# A minibinder against a DUF2299 protein from Ignisphaera

The starting design is a 66-residue helical minibinder with no confidently predicted position on its target, a DUF2299 domain-containing protein from Ignisphaera.

Target sequence: MFEEEFIGVEWVKKVEELLKGFGARFEAEESVRIHVGDVIVEVSESGGGFAIALSIEIPKSLSLEDVDRCANAYRDMLKLLVKSGTEPSYELDTSIGYTFLRATIELKDVSEVLDLLRKMLS

Starting binder: IEELLELFFEVPKNIISDEAVEMLLKKLEELLEKNNGKGSVESIFIKKLIEIIEELKEEKKEEKKQ

This is the structural model for those sequences.
């Protein structure tokens, strides 16, 4: 049967409650995507646990018009990572025509997800 | 821009460690010297990265005083 979605819905509800309390901008589907300025923070299921991924978009050709925005997005990403106090893994995703720098933190359960989000959003 | 992308991977990895921060700043200053005279957006961006890292370093010091 196709009942695994009930489990995913439950953790999504818990994350949504936390985000509403912070007044955060987010979209929730199979995963939860949170917008912190130009940083995209995505919470998803990963390997029987969870992952939080922070992403910023870097244009392939950096112009004077983009340099402040890119630096500010990077600053925001670094501040979130420092607040998290965890060592992420990093990747560069160039397959979609834009370059995204992504930092990923693997977590065991939803409790760790909520704790990390409270640290980053406060 | 490709050299900057490699640094993007190193900055978040190293910002947690006080020792790594100094090595990172050294690498950024070396990269800035290589771009000297190019008058480029890359040079401006590298300078902004140095400022960001120094700002975060100061914020870490303030947390320790609490």
């Amino acid at each position: 049967m196709f009942e695994e979605e009930f489990i995913g819905v439950e953790w999504v509800k818990k994350v949504e409650e936390l985000l509403k309390g912070f007044g955060a901008r987010f979209e929730a589907e199979e995963s939860v995507r949170i917008h912190v300025g130009d940083v995209i923070v995505e919470v998803s299921e990963s390997g029987g646990g969870f992952a939080i991924a922070l992403s910023i978009e870097i244009p392939k050709s950096l112009s004077l018009e983009d340099v402040d925005r890119c630096a500010n997005a990077y600053r925001d990403m670094l501040k979130l990572l420092v607040k998290s106090g965890t060592e992420p893994s990093y990747e560069l995703d160039t397959s979609i025509g834009y370059t995204f720098l992504r930092a990923t933190i693997e977590l065991k359960d939803v409790s760790e997800v909520l704790d990390l989000l409270r640290k980053m959003l406060s | 821009i490709e050299e900057l992308l490699e640094l993007f991977f190193e900055v978040p990895k190293n910002i947690i460690s006080d020792e790594a921060v100094e090595m990172l700043l050294k690498k950024l200053e070396e990269l800035l010297e290589k771009n000297n005279g190019k008058g480029s957006v890359e040079s401006i961006f590298i300078k902004k990265l140095i400022e960001i890292i120094e700002e975060l370093k100061e914020e870490k010091k303030e947390e320790k005083k609490q």

All structures here are computed, and every outcome is an assessment of a predicted interface, with nothing measured. Each variant carries substitutions in the binder and is compared with the incumbent, the best design so far.

## Helix 1 and the middle of helix 3

Val11 to Ala, in helix 1, ranks worse. Neither design docks confidently, so there are no reliable contacts to explain the difference.

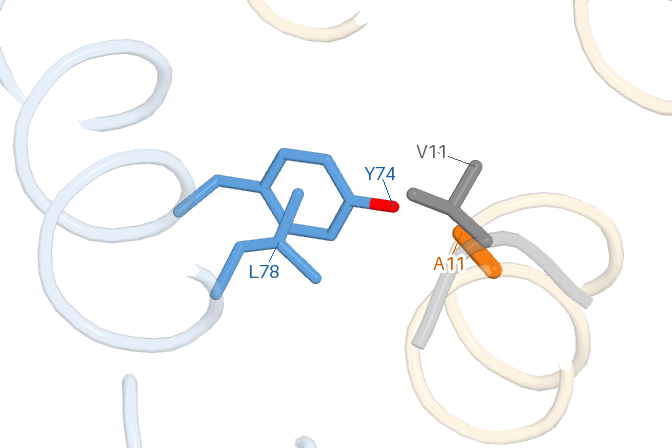
Val11 to Ala near target Tyr74 and Leu78, with the old side chain gray, the new one orange and target residues blue. These views use one predicted model apiece and draw its polar contacts as dashes; some don't hold up in repeat predictions, and the text doesn't count them.

Phe8 to Met, also in helix 1, is predicted to strengthen binding and becomes the incumbent. A pose now emerges, with Met8 against target Tyr74. A flexible hydrophobic chain may fit there more easily than a rigid ring.

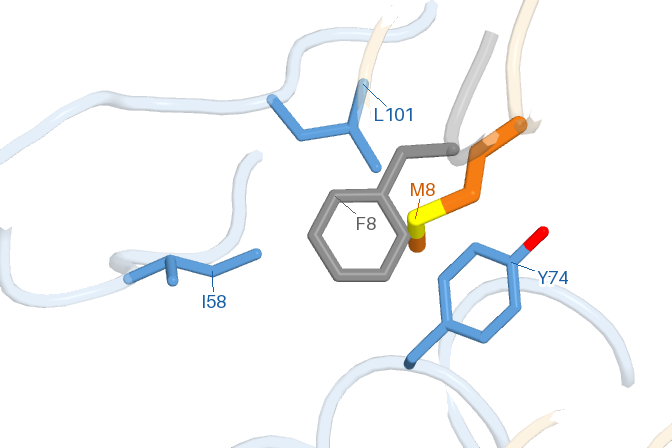
Phe8 to Met, with target Ile58, Tyr74 and Leu101.

Glu55 to Leu, in helix 3, leaves the ranking about level and is not kept. The salt bridge to target Arg75 goes, and leucine finds no stable partner. Shifts along helix 1, including new packing on target Ile58 and Leu78, may compensate.

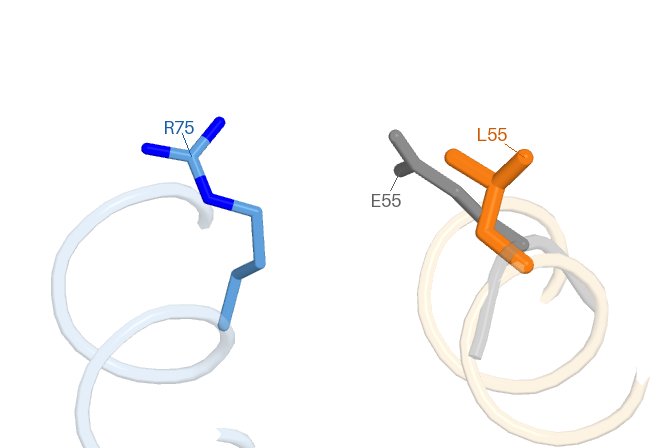
Glu55 to Leu beside target Arg75.

Pro12 to Ala ranks better and is carried forward. Proline only grazes target Tyr90, whereas alanine lightly touches Tyr74, Met77, Leu78, Leu81 and Pro88. Alanine restores a backbone NH and suits a helix, which plausibly lets helix 1 reseat. Binder Met8 gains target Ile58, although some neighbouring contacts lapse.

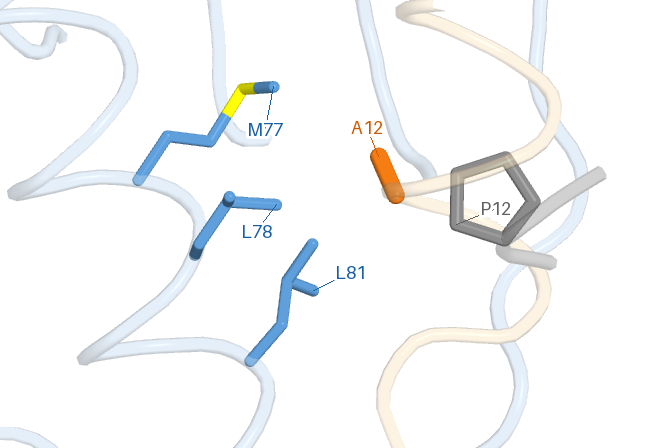
Pro12 to Ala near target Met77, Leu78 and Leu81, with the old binder superposed on the new pose.

Together, Leu24 to Val in helix 2 and Phe45 to Leu in helix 3 are predicted to weaken binding. Position 24 has no persistent target contact either way. Leu45 retains target Leu62, Val67 and Ala71 but loses Cys70. It may underfill this hydrophobic patch, though Val24 could also disturb the binder's fold.

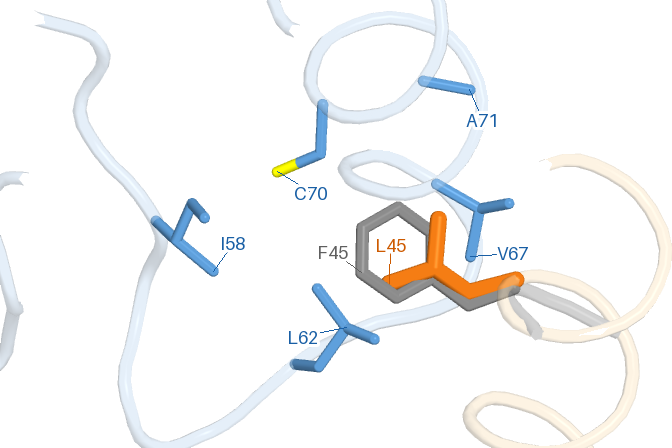
Phe45 to Leu, with target Ile58, Leu62, Val67, Cys70 and Ala71.

## The N-terminus and both ends of helix 3

Leu5 to Asn makes little difference to the ranking, and the incumbent stays. Leucine rests on target Ile58 and Thr99, while asparagine gives up Ile58 and adds a hydrogen bond to Thr99. That bond may offset the lost packing, which includes binder Phe9 on target Glu91 and Leu101.

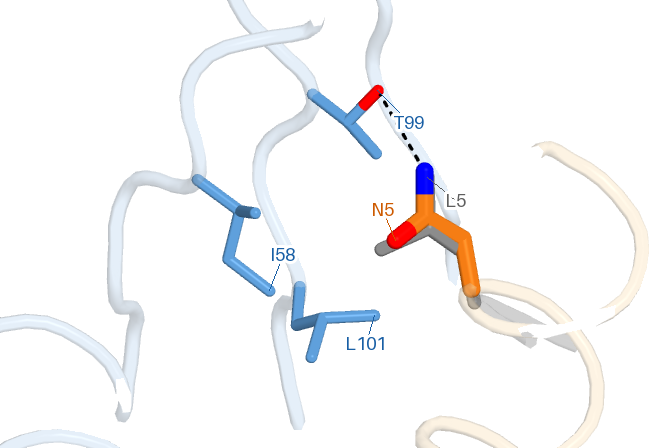
Leu5 to Asn, with target Ile58, Thr99 and Leu101.

Ile1 to Met ranks better, giving a new incumbent. Isoleucine brushes target Lys60, and methionine instead brushes Ile58, Pro59 and Leu62. The longer chain may suit these nonpolar neighbours, but such faint contacts explain little.

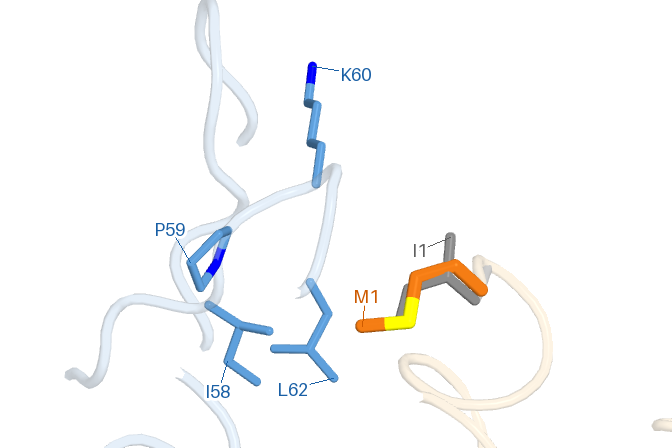
Ile1 to Met, with target Ile58, Pro59, Lys60 and Leu62.

With Glu59 to Leu, late in helix 3, predicted binding is essentially unchanged, so the variant is set aside. Glutamate scarcely reaches target Lys79, while leucine lies against Lys79 and Val82. Among other shifts, binder Ile15 loses target Leu78 and Val82, perhaps cancelling the gain.

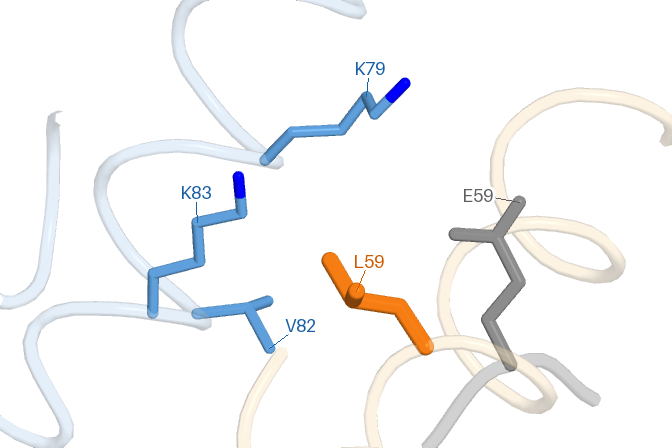
Glu59 to Leu, with target Lys79, Val82 and Lys83.

Ser40 to Glu, in the loop before helix 3, ranks about the same and is not adopted. Neither side chain holds a target contact, so the added charge probably faces solvent.

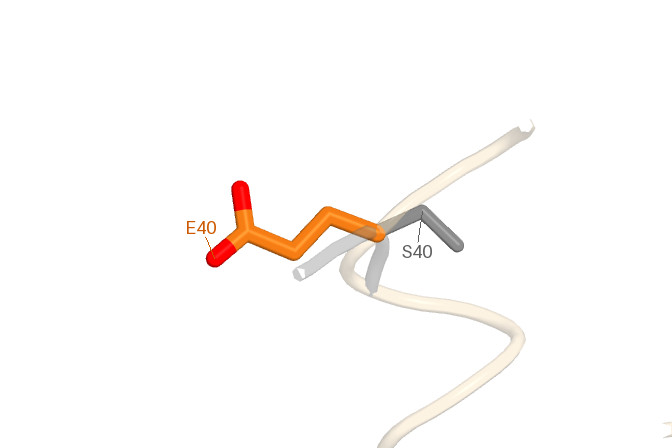
Ser40 to Glu, with no target residue close enough to draw.

A variant combining Lys13 to Glu with Phe45 to Leu ranks worse. Position 13 stays against target Tyr90 despite the charge reversal, while Leu45 again loses target Cys70. The repeat suggests that the aromatic ring matters, although Leu45 has not been tested alone.

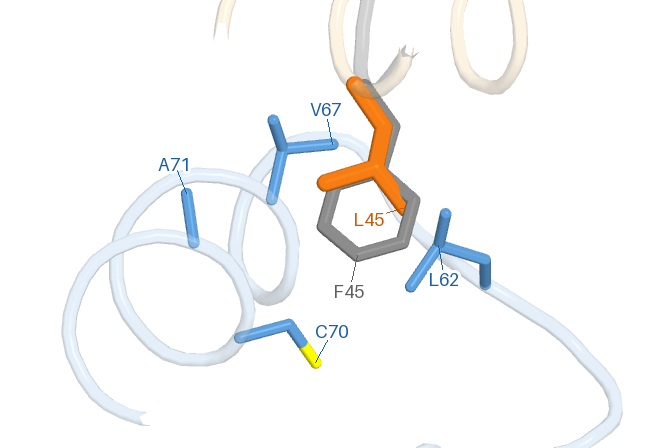
Phe45 to Leu, with target Leu62, Val67, Cys70 and Ala71.

Ile16 to Met, in the loop after helix 1, has no clear effect on the ranking and is dropped. The side chain trades target Thr86 and Glu87 for Val82, and binder Leu56 loses target Lys79. This looks like an even exchange of packing.

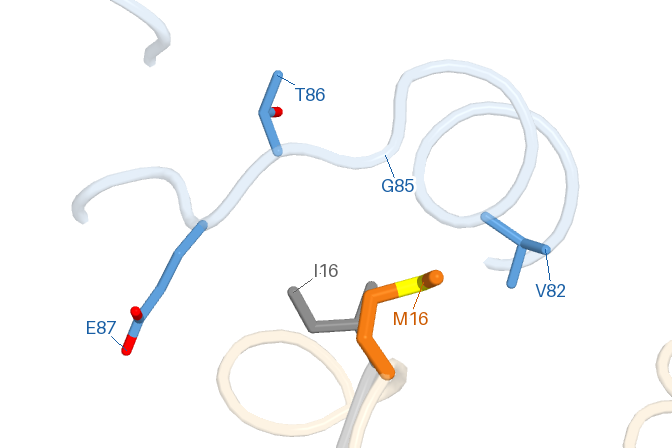
Ile16 to Met, with target Val82, Gly85, Thr86 and Glu87.

Predicted binding weakens when Met1 to Leu is paired with Val41 to Ile. Leu1 leaves the nonpolar target residues that methionine brushed and settles on Lys60. Ile41, at the start of helix 3, keeps valine's partners, target Leu62, Ser63 and Leu64. The shift at position 1 could be responsible, but so could extra bulk at 41.

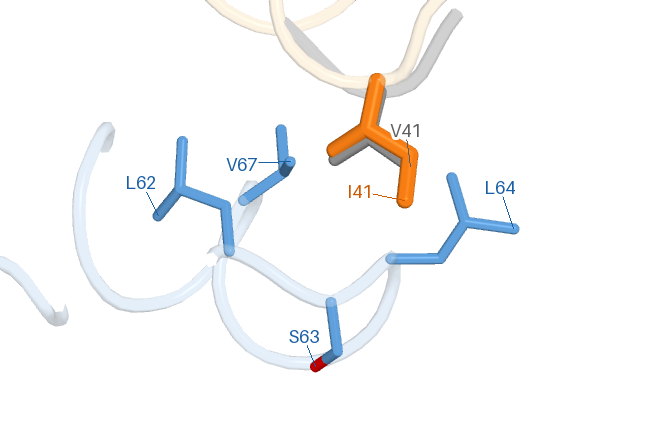
Val41 to Ile, with target Leu62, Ser63, Leu64 and Val67.

## Helix 1 against the target's strands

Phe9 to Val is predicted to strengthen binding and joins the incumbent. Valine keeps the ring's contacts with target Tyr90 and Leu101 and adds Leu92, which binder Leu5 now also reaches. The smaller side chain probably lets the helix lie closer to these strands. Elsewhere, binder Val11 loses target Leu78 and binder Lys60 loses target Val82.

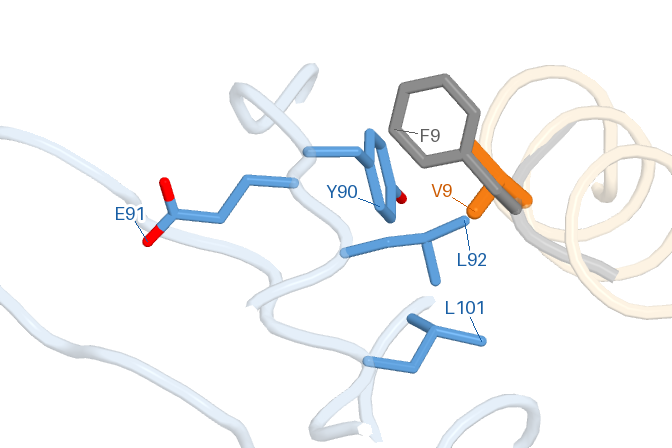
Phe9 to Val, with target Tyr90, Glu91, Leu92 and Leu101.

Leu5 to Asn, repeated on this incumbent, ranks worse. Leucine now spans target Ile58, Leu92 and Thr99, whereas asparagine keeps only Leu92 and forms no hydrogen bond to Thr99. The earlier tolerance may have depended on that bond, and with Val9 present there is more packing to lose.

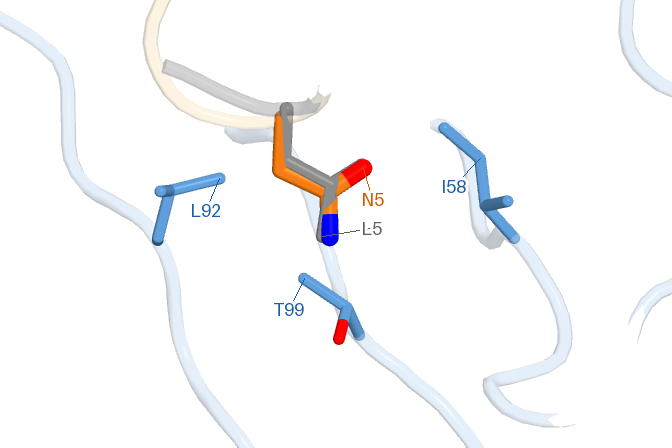
Leu5 to Asn, with target Ile58, Leu92 and Thr99.

Lys13 to Gly together with Glu59 to Leu ranks better, and both are retained. Lysine lay on target Tyr90, while glycine just skims Glu87, Pro88 and Tyr90. Leu59 makes light contact with target Lys79 and Val82.

Binder Glu10, Val11 and Ile15 gain target Tyr90, Leu78 and Leu81 respectively, while binder Ala12 loses its backbone hydrogen bond to Tyr90. Since Leu59 alone was neutral on an earlier incumbent, the room freed by glycine may help, but this variant cannot separate the two.

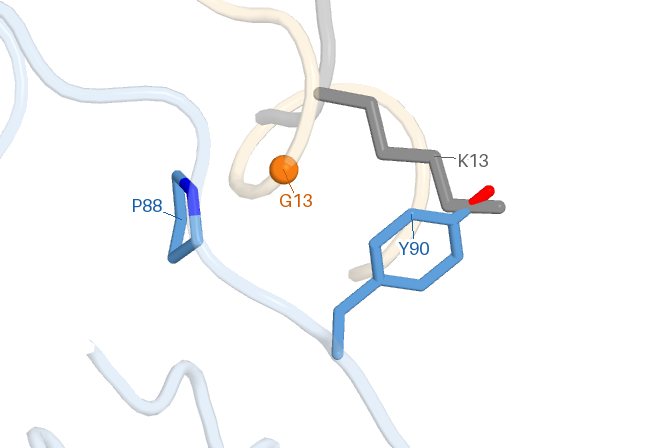
Lys13 to Gly, with target Pro88 and Tyr90.

## Helix 3 along the target's helix

Lys48 to Asn is predicted to weaken binding. Lysine lays its hydrocarbon stem on target Val67 and Ala71 and forms a salt bridge with Asp68. The shorter, neutral asparagine keeps only Ala71, so both length and charge probably count. Helix 1 also shifts, losing packing on target Leu101.

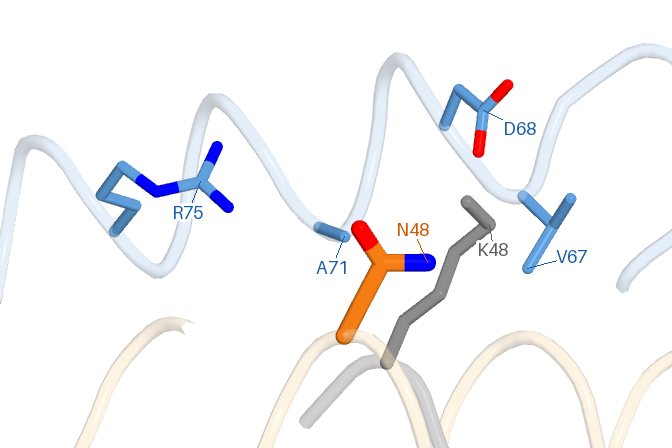
Lys48 to Asn, with target Val67, Asp68, Ala71 and Arg75.

The ranking hardly moves for Ile46 to Val with Leu56 to Val, and the incumbent stands. Position 46 has no lasting target contact in either form. Val56 loses target Lys79 but keeps Leu78, which may be the more useful partner.

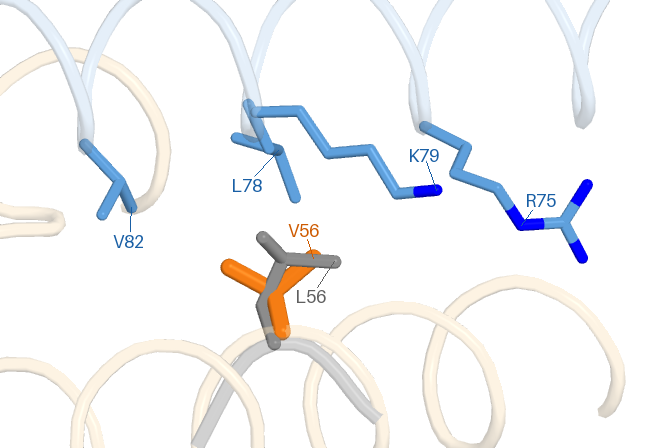
Leu56 to Val, with target Arg75, Leu78, Lys79 and Val82.

Ile16 to Met combined with Ile53 to Thr ranks far worse. Ile16 sat against target Gly85, Thr86 and Glu87, whereas methionine only grazes Val82, Gly85 and Thr86. Thr53 loses isoleucine's contact with target Tyr74, and binder Glu10, Val11 and Ile15 give up their recent gains.

Met16 was tolerated earlier, so suspicion falls on the smaller, polar threonine at a hydrophobic site. The incumbent has changed since then, however, and neither substitution is isolated here.

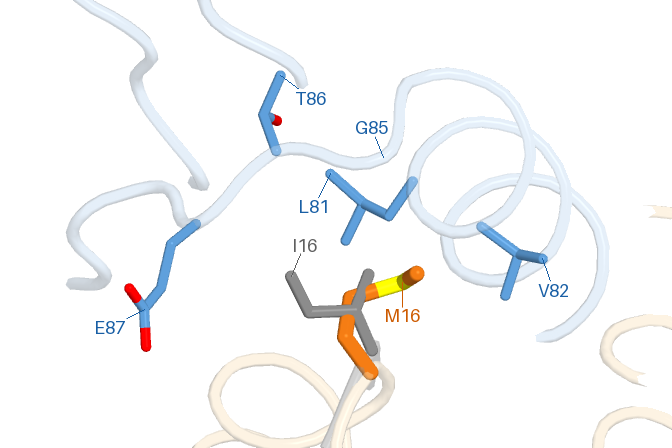
Ile16 to Met, with target Leu81, Val82, Gly85, Thr86 and Glu87.

## What the target wants from a binder

The best design carries Met1, Met8, Val9, Ala12, Gly13 and Leu59. It ranks far better than the start and has a confidently predicted interface.

Final binder: MEELLELMVEVAGNIISDEAVEMLLKKLEELLEKNNGKGSVESIFIKKLIEIIEELKELKKEEKKQ

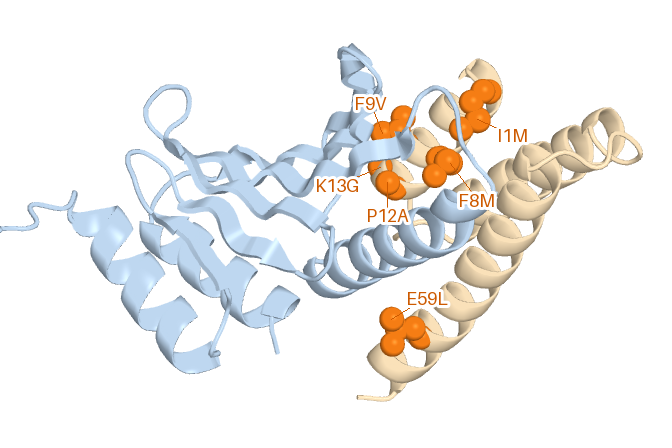
The whole final complex, with the target pale blue, the binder pale orange and side chains that differ from the start as orange spheres.

The predictions favor two binder helices covering a largely hydrophobic surface around target Tyr74 and Leu78. In helix 1, they favor leucine at 5 and a compact valine at 9 against the strands bearing target Ile58, Tyr90, Leu92 and Leu101. Flexible Met8 packs on target Tyr74 and Leu101, and its backbone hydrogen-bonds to Tyr74. Methionine is also preferred at 1 and alanine at 12, while the case for Gly13 comes only with Leu59. Binder Val11, Ile15 and Ile16 extend the nonpolar cover from target Leu78 to Glu87.

In helix 3, the predictions favor an aromatic Phe45 over target Leu62, Val67, Cys70 and Ala71, and hydrophobic Leu49 and Ile53 against Tyr74. A long, positive Lys48 suits target Asp68, whereas the salt bridge from binder Glu55 to target Arg75 appears dispensable. Binder positions 40, 46 and 56 tolerate the changes tried.

The predictions argue against proline at 12, phenylalanine at 8 or 9, alanine at 11, and asparagine at 48 or, once Val9 is present, at 5. Leucine at 45 and threonine at 53 also look best avoided, though that evidence comes only from paired substitutions.